Designing a minibinder against a Chloroflexota response regulator domain

The target is a response regulatory domain-containing protein from Chloroflexota: MVDTTKSQPIILIVEDTIDFAEMTMRILERIGIHAFHTMTAPEAIDFIGQQCPDLILLDLNLPGQSGWEVLKHLNDSHIDRHVPVIVTSAYSDSANRLVGKLQNVYKYMIKPFPPQDLMQTVREVLNLEEA

The starting design is a helical minibinder of 94 residues: SRLERIAERYERHKYRFVKREYRYYGRWYLNGGRLPPESLEILQEILEEFEEAADEYIELFEELVEEGVEEAREPLRLVRELRRVVRWFKRAVA

The site on the target takes in a helix running through Asp19, Met23 and Arg30, a stretch around Ala90 and Ser92, and a proline-rich segment from Lys111 to Pro115. The binder's first helix reaches all three, while its third helix rests on the proline-rich segment. Nothing here is measured in a laboratory: every structure is computed, and each effect is judged from a prediction of the interface. Each variant is built on, and compared with, the best design so far, called the working design. Mutations are always in the binder.

What happens with Glu11→Ser, Tyr15→Gln and Tyr29→Lys, all in the first helix? Predicted affinity decreases sharply, and the binder can no longer be placed reliably. Glu11 had hydrogen-bonded to the target's Ser92, and Tyr15 had lain against its Ala90 and Tyr91. Tyr29 had covered target residues Met23, Arg26, Ile27 and Pro115 and hydrogen-bonded to Arg30. Losing two broad rings probably costs much packing, though the three effects cannot be separated.

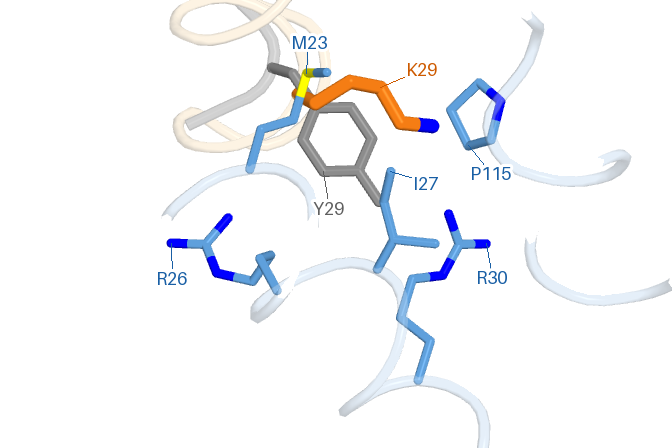
Tyr29→Lys, laid onto the earlier pose, with the old side chain gray, the new one orange and the target's Met23, Arg26, Ile27, Arg30 and Pro115 blue. The close-ups each come from a single predicted structure, whose polar contacts are dashed; some don't hold up in repeat predictions, and the text doesn't count them.

How do Glu81→Arg and Ala92→Glu fare in the third helix? Predicted binding is stronger, and both enter the working design. Neither original residue had a lasting contact with the target. Arg81 now grazes the target's Ile110, the binder's Glu92 stays clear, and its Glu21 loses packing against the target's Pro112. These contacts do not explain the gain.

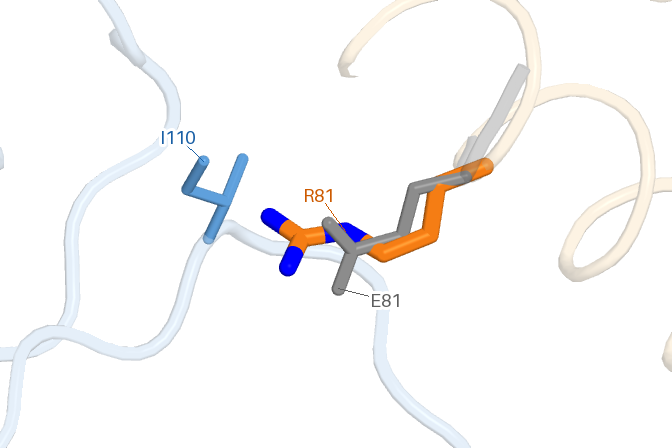
Glu81→Arg beside the target's Ile110.

What about Tyr22→Trp, Arg23→His and Leu30→Trp in the first helix? The set is predicted to be severely damaging, leaving no dependable pose. Tyr22 had nestled among the target's Phe20, Met23, Lys111 and Pro112, with a hydrogen bond to the backbone of Phe113. Leu30 had leaned on the target's Glu22, Met23 and Arg26, while Arg23 only brushed its Asp19. Tryptophan may be too bulky at either packed position, and it lacks tyrosine's hydroxyl.

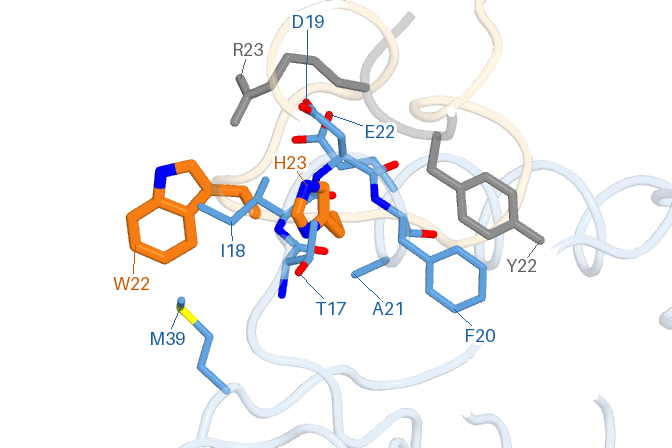
Tyr22→Trp and Arg23→His, laid onto the earlier pose, near target residues Thr17 to Glu22 and Met39.

Where do Gly26→Tyr, Arg81→Asn and Phe89→Lys lead? Predicted affinity decreases steeply, and the binder's position becomes uncertain. Gly26, in the first helix, had just reached the target's Met23, so a large ring there could crowd the helices. In the third helix, Arg81 had skimmed the target's Ile110, and Phe89 had covered its Pro112 and Phe113, a nonpolar surface unlikely to welcome lysine's charge.

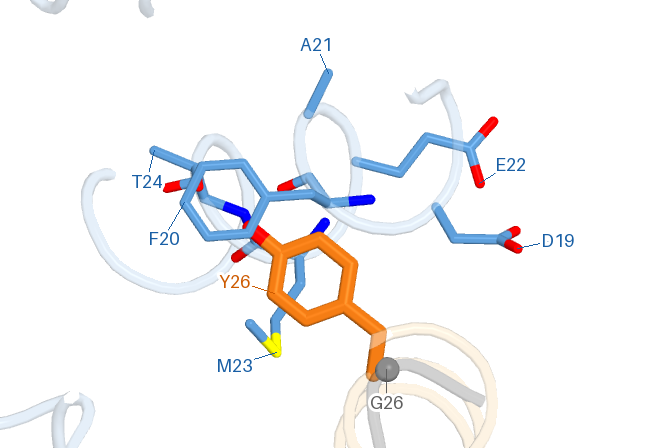
Gly26→Tyr, laid onto the earlier pose, facing target residues Asp19 to Thr24.

What do Val85→Ile and Phe89→Met do to the third helix's interface? They are predicted to weaken binding greatly, and no convincing pose emerges. Val85 had touched the target's Pro112, and Phe89 both Pro112 and Phe113. Both replacements are hydrophobic, so shape seems to matter too: isoleucine adds bulk, and methionine trades a flat ring for a flexible chain.

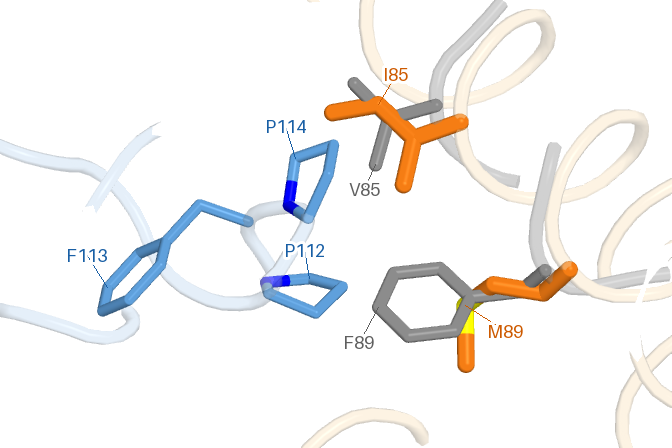
Val85→Ile and Phe89→Met with the target's Pro112, Phe113 and Pro114.

How does the same helix respond to Leu78→Tyr and Trp88→Met? Predicted binding is far weaker. Tyr78 settles against the target's Ser92 and Ile110, which leucine hardly reached. However, Trp88 had spanned the target's Pro114 and Pro115, and methionine keeps only Pro114. The binder's Phe89 also slips off the target's Phe113. Aromatic faces stack well on prolines, so the lost packing plausibly outweighs the new.

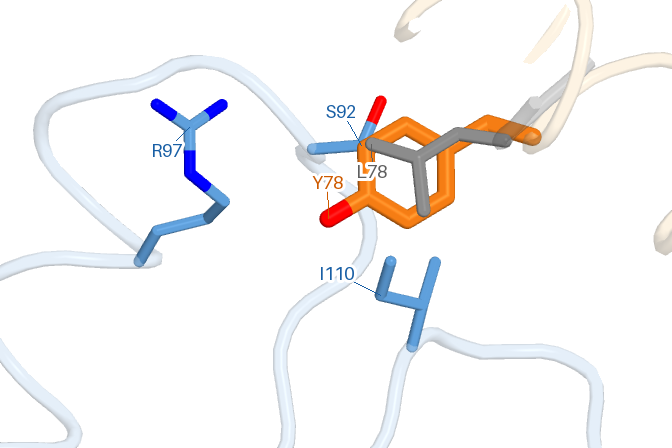
Leu78→Tyr near the target's Ser92, Arg97 and Ile110.

What follows from Lys14→Arg, Glu21→Arg and Tyr29→His in the first helix? Predicted affinity decreases heavily, with no trustworthy placement of the binder. Lys14 had hydrogen-bonded to the target's Ser92 and Ala90 backbone, and Glu21 had lightly touched its Pro112. Arginine may not match lysine's geometry, and histidine is probably too small to replace Tyr29 across the target's Met23, Arg26, Ile27, Arg30 and Pro115.

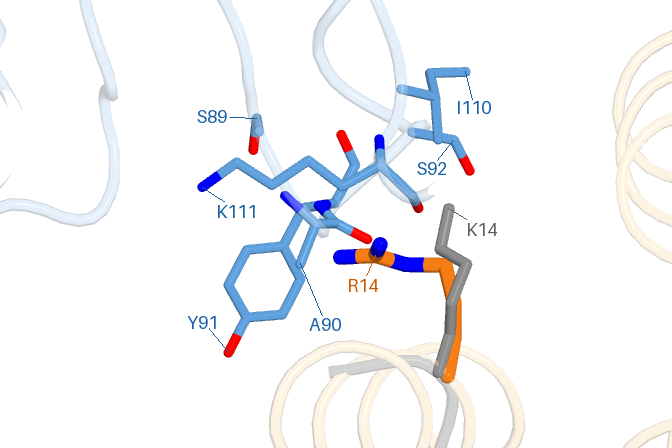
Lys14→Arg, laid onto the earlier pose, near target residues Ser89 to Ser92, Ile110 and Lys111.

What does Phe89→Asp do alone? It is predicted to be highly damaging, and the complex loses its defined pose. The ring that covered the target's Pro112 and Phe113 gives way to a short, charged group that is costly to shield from water. With nothing else changed, the loss traces to this position.

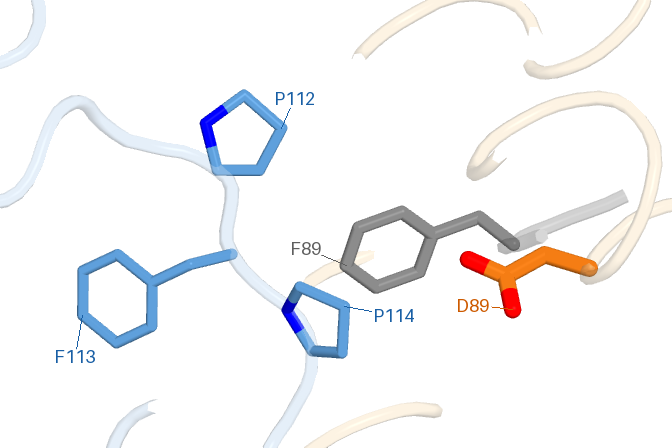
Phe89→Asp with the target's Pro112, Phe113 and Pro114.

And Arg23→His by itself? Predicted affinity increases, so His23 joins the working design. Where arginine made only glancing contact with the target's Asp19, histidine forms a hydrogen bond, perhaps because its shorter side chain suits the distance. The earlier loss involving this mutation therefore probably came from one or both tryptophans.

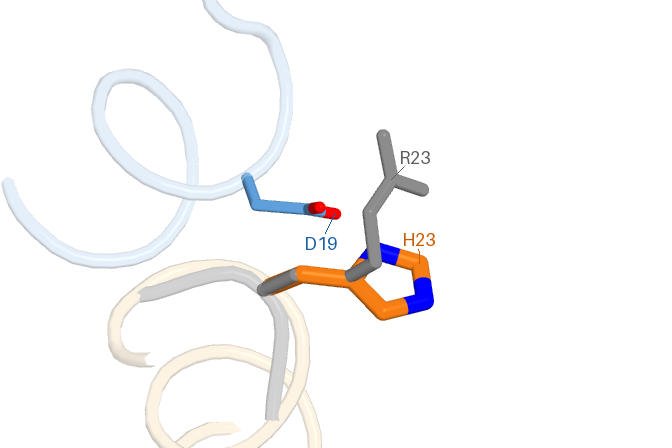
Arg23→His beside the target's Asp19.

What comes of His23→Gln with Leu82→Phe? Predicted binding is weaker. Gln23 rests against the target's Asp19 without the hydrogen bond, and Phe82, in the third helix, meets the target's Pro112 as leucine did. The binder's Lys19 gains a salt bridge to the target's Asp59, but Tyr22 loses the target's Lys111 and Phe113 backbone, and Phe89 loses Phe113. Either mutation could have shifted the fit.

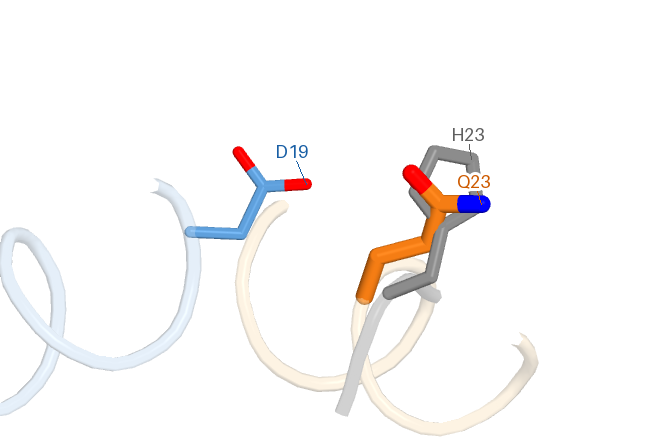
His23→Gln beside the target's Asp19.

What is the effect of Leu60→Glu in the second helix? It is predicted to be tolerated, with essentially no change, and the working design keeps leucine. Neither side chain has a steady contact with the target, which likely explains why a new charge matters so little.

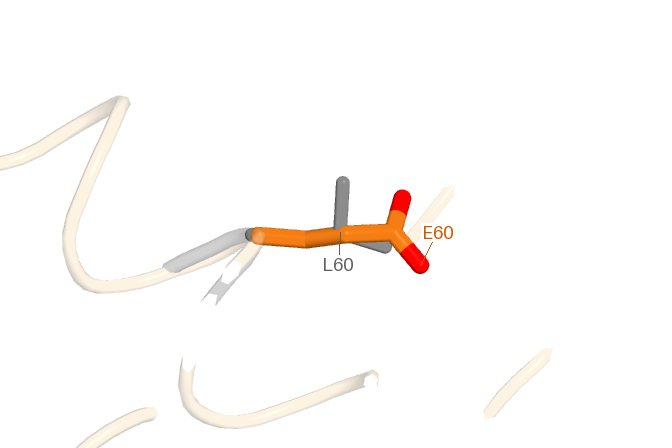
Leu60→Glu, with no target residue close enough to draw.

How do Phe17→Tyr and Phe89→Ala turn out? The pair is predicted to weaken binding drastically, and the pose becomes unreliable. Both rings had pressed on the target's Pro112, from the first and third helices, with Phe89 also covering Phe113. Tyrosine adds only a hydroxyl, whereas alanine removes a whole ring, making position 89 the likelier cause.

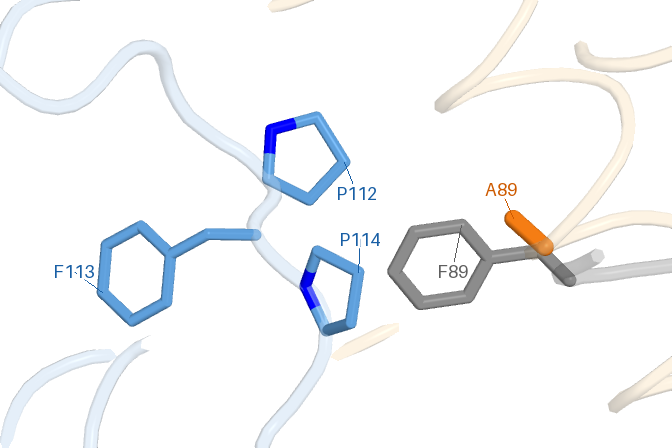
Phe89→Ala with the target's Pro112, Phe113 and Pro114.

What of Tyr10→Ala, Lys14→Arg and Phe89→Asn? Predicted binding is much weaker, without a credible pose. Tyr10, in the first helix, had only skimmed the target's Ser92, while Lys14 had hydrogen-bonded to that residue and the Ala90 backbone. Asparagine is a small, polar substitute for Phe89 against the target's Pro112 and Phe113 and could account for the loss, so arginine's own effect remains unclear.

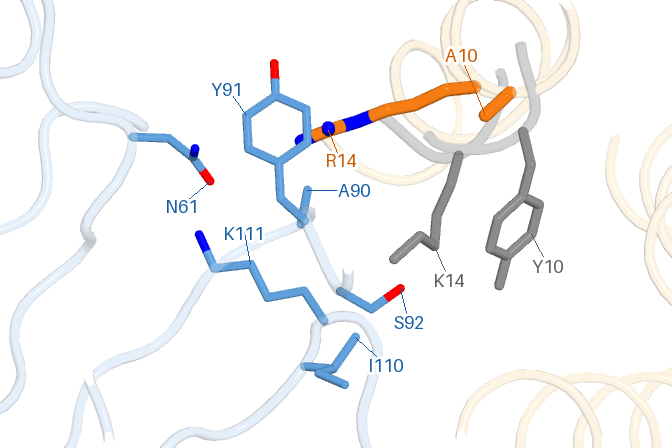
Lys14→Arg and Tyr10→Ala, laid onto the earlier pose, near the target's Asn61, Ala90, Tyr91, Ser92, Ile110 and Lys111.

How does the design take His23→Arg, Gly26→Ser and Asp55→Glu? Together they are predicted to be advantageous, and all pass into the working design. Arg23 lies against the target's Asp19 without histidine's hydrogen bond. Ser26 fits against the target's Asp19 and Met23, where glycine scarcely reached Met23, and position 55, in the second helix, stays out of contact. The binder's Lys19 and Arg27 gain salt bridges to the target's Asp16 and Asp19 respectively, although Tyr22 loses the target's Lys111 and Phe113 backbone. Since histidine earlier outperformed arginine, serine filling a small gap is a plausible source of the gain, but it is not tested alone.

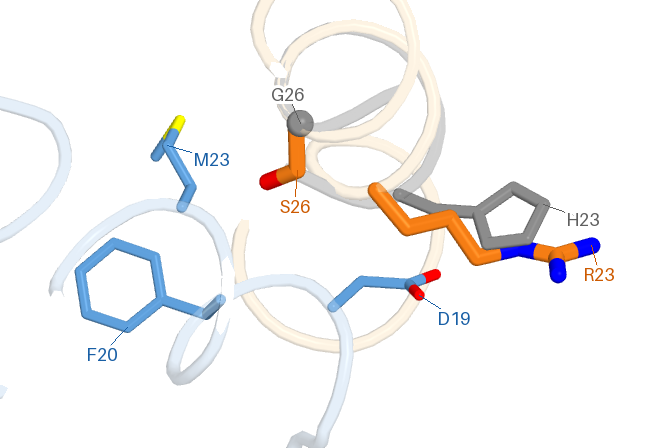
Gly26→Ser and His23→Arg with the target's Asp19, Phe20 and Met23.

What does Leu78→Gln bring to the third helix? Predicted affinity is about the same, and leucine stays. Glutamine packs against the target's Ser92, replacing faint contacts with its Ser92, Arg97 and Ile110. This position seems peripheral enough to accept either side chain.

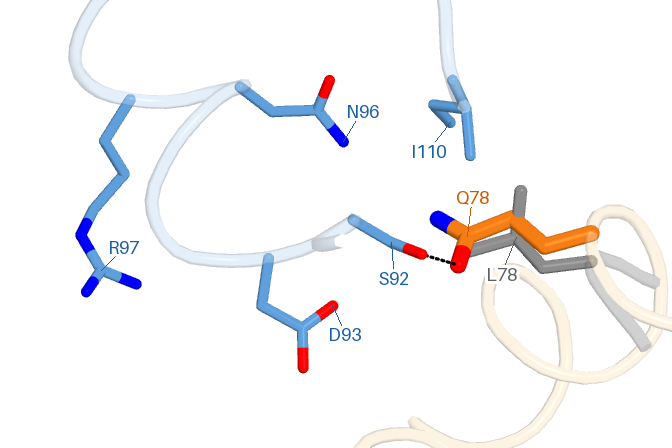
Leu78→Gln near the target's Ser92, Asp93, Asn96, Arg97 and Ile110.

Where do Lys14→Phe, Val85→Thr and Trp88→Tyr leave the design? Predicted affinity decreases by a wide margin. Phe14 cannot make lysine's hydrogen bonds to the target's Ala90 and Ser92 and has no lasting contact. Tyr88 keeps the target's Pro114 but gives up Pro115. Thr85 reaches the target's Pro112 and Phe113 as well as the Pro114 that valine touched, which apparently does not compensate.

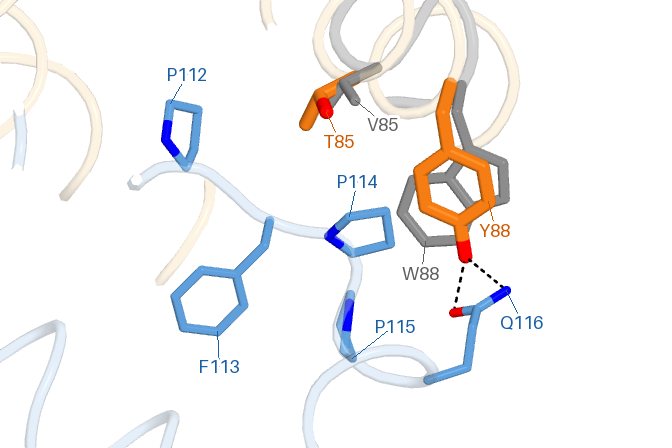
Val85→Thr and Trp88→Tyr along target residues Pro112 to Gln116.

What happens with Glu21→Met in the first helix? It is predicted to strengthen binding and is kept. Glutamate had no steady contact, whereas methionine packs against the target's Pro112, whose nonpolar ring probably suits an uncharged neighbour. The binder's Tyr22 regains the target's Lys111 and its hydrogen bond to the Phe113 backbone, while Lys19 loses its salt bridge to the target's Asp16.

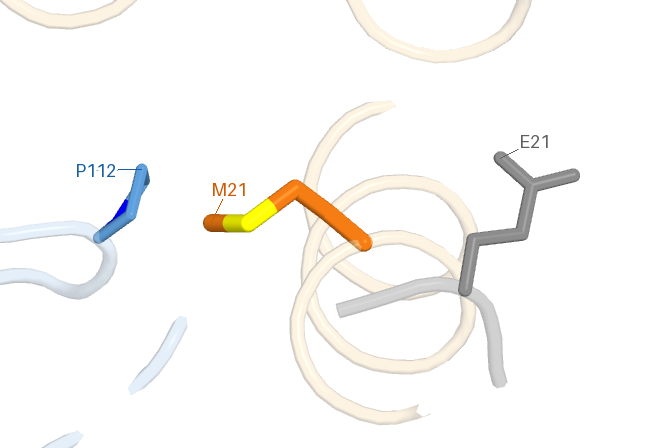
Glu21→Met beside the target's Pro112.

This variant is the best overall, with a confidently modelled interface and far stronger predicted binding than the start. It carries Glu21→Met, Gly26→Ser, Asp55→Glu, Glu81→Arg and Ala92→Glu, with position 23 back at arginine.

Its sequence is: SRLERIAERYERHKYRFVKRMYRYYSRWYLNGGRLPPESLEILQEILEEFEEAAEEYIELFEELVEEGVEEAREPLRLVRRLRRVVRWFKREVA

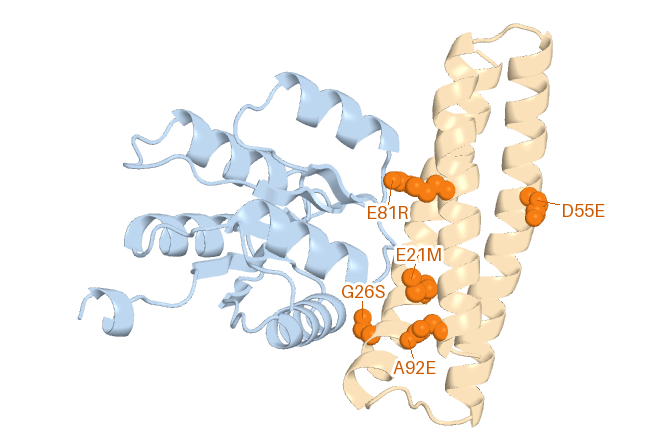
The whole final complex, with the target pale blue, the binder pale orange and the side chains that differ from the start as orange spheres.

For this target, the predictions favor close nonpolar packing on the proline-rich segment. The binder's Phe17, Met21, Tyr22, Leu82, Val85 and Phe89 gather around the target's Pro112, and Trp88 covers its Pro114 and Pro115. Single mutations give the clearest support for methionine over glutamate at 21 and phenylalanine over aspartate at 89. Every variant replacing Phe89 or Trp88 has much weaker predicted binding.

Along the target's helix, the predictions favor tyrosines at binder positions 22 and 29, leucine at 30, a small residue such as serine at 26, and partners for the target's Asp19, such as His23 or Arg27. Near the target's Ala90 and Ser92, they favor keeping the hydrogen bonds of Glu11 and Lys14 and the ring of Tyr15. Most of these preferences rest on combined mutations and are less certain. They argue against shrinking the interface's aromatic residues, putting charge on the target's Pro112 and Phe113, or adding bulk where the fit is already close.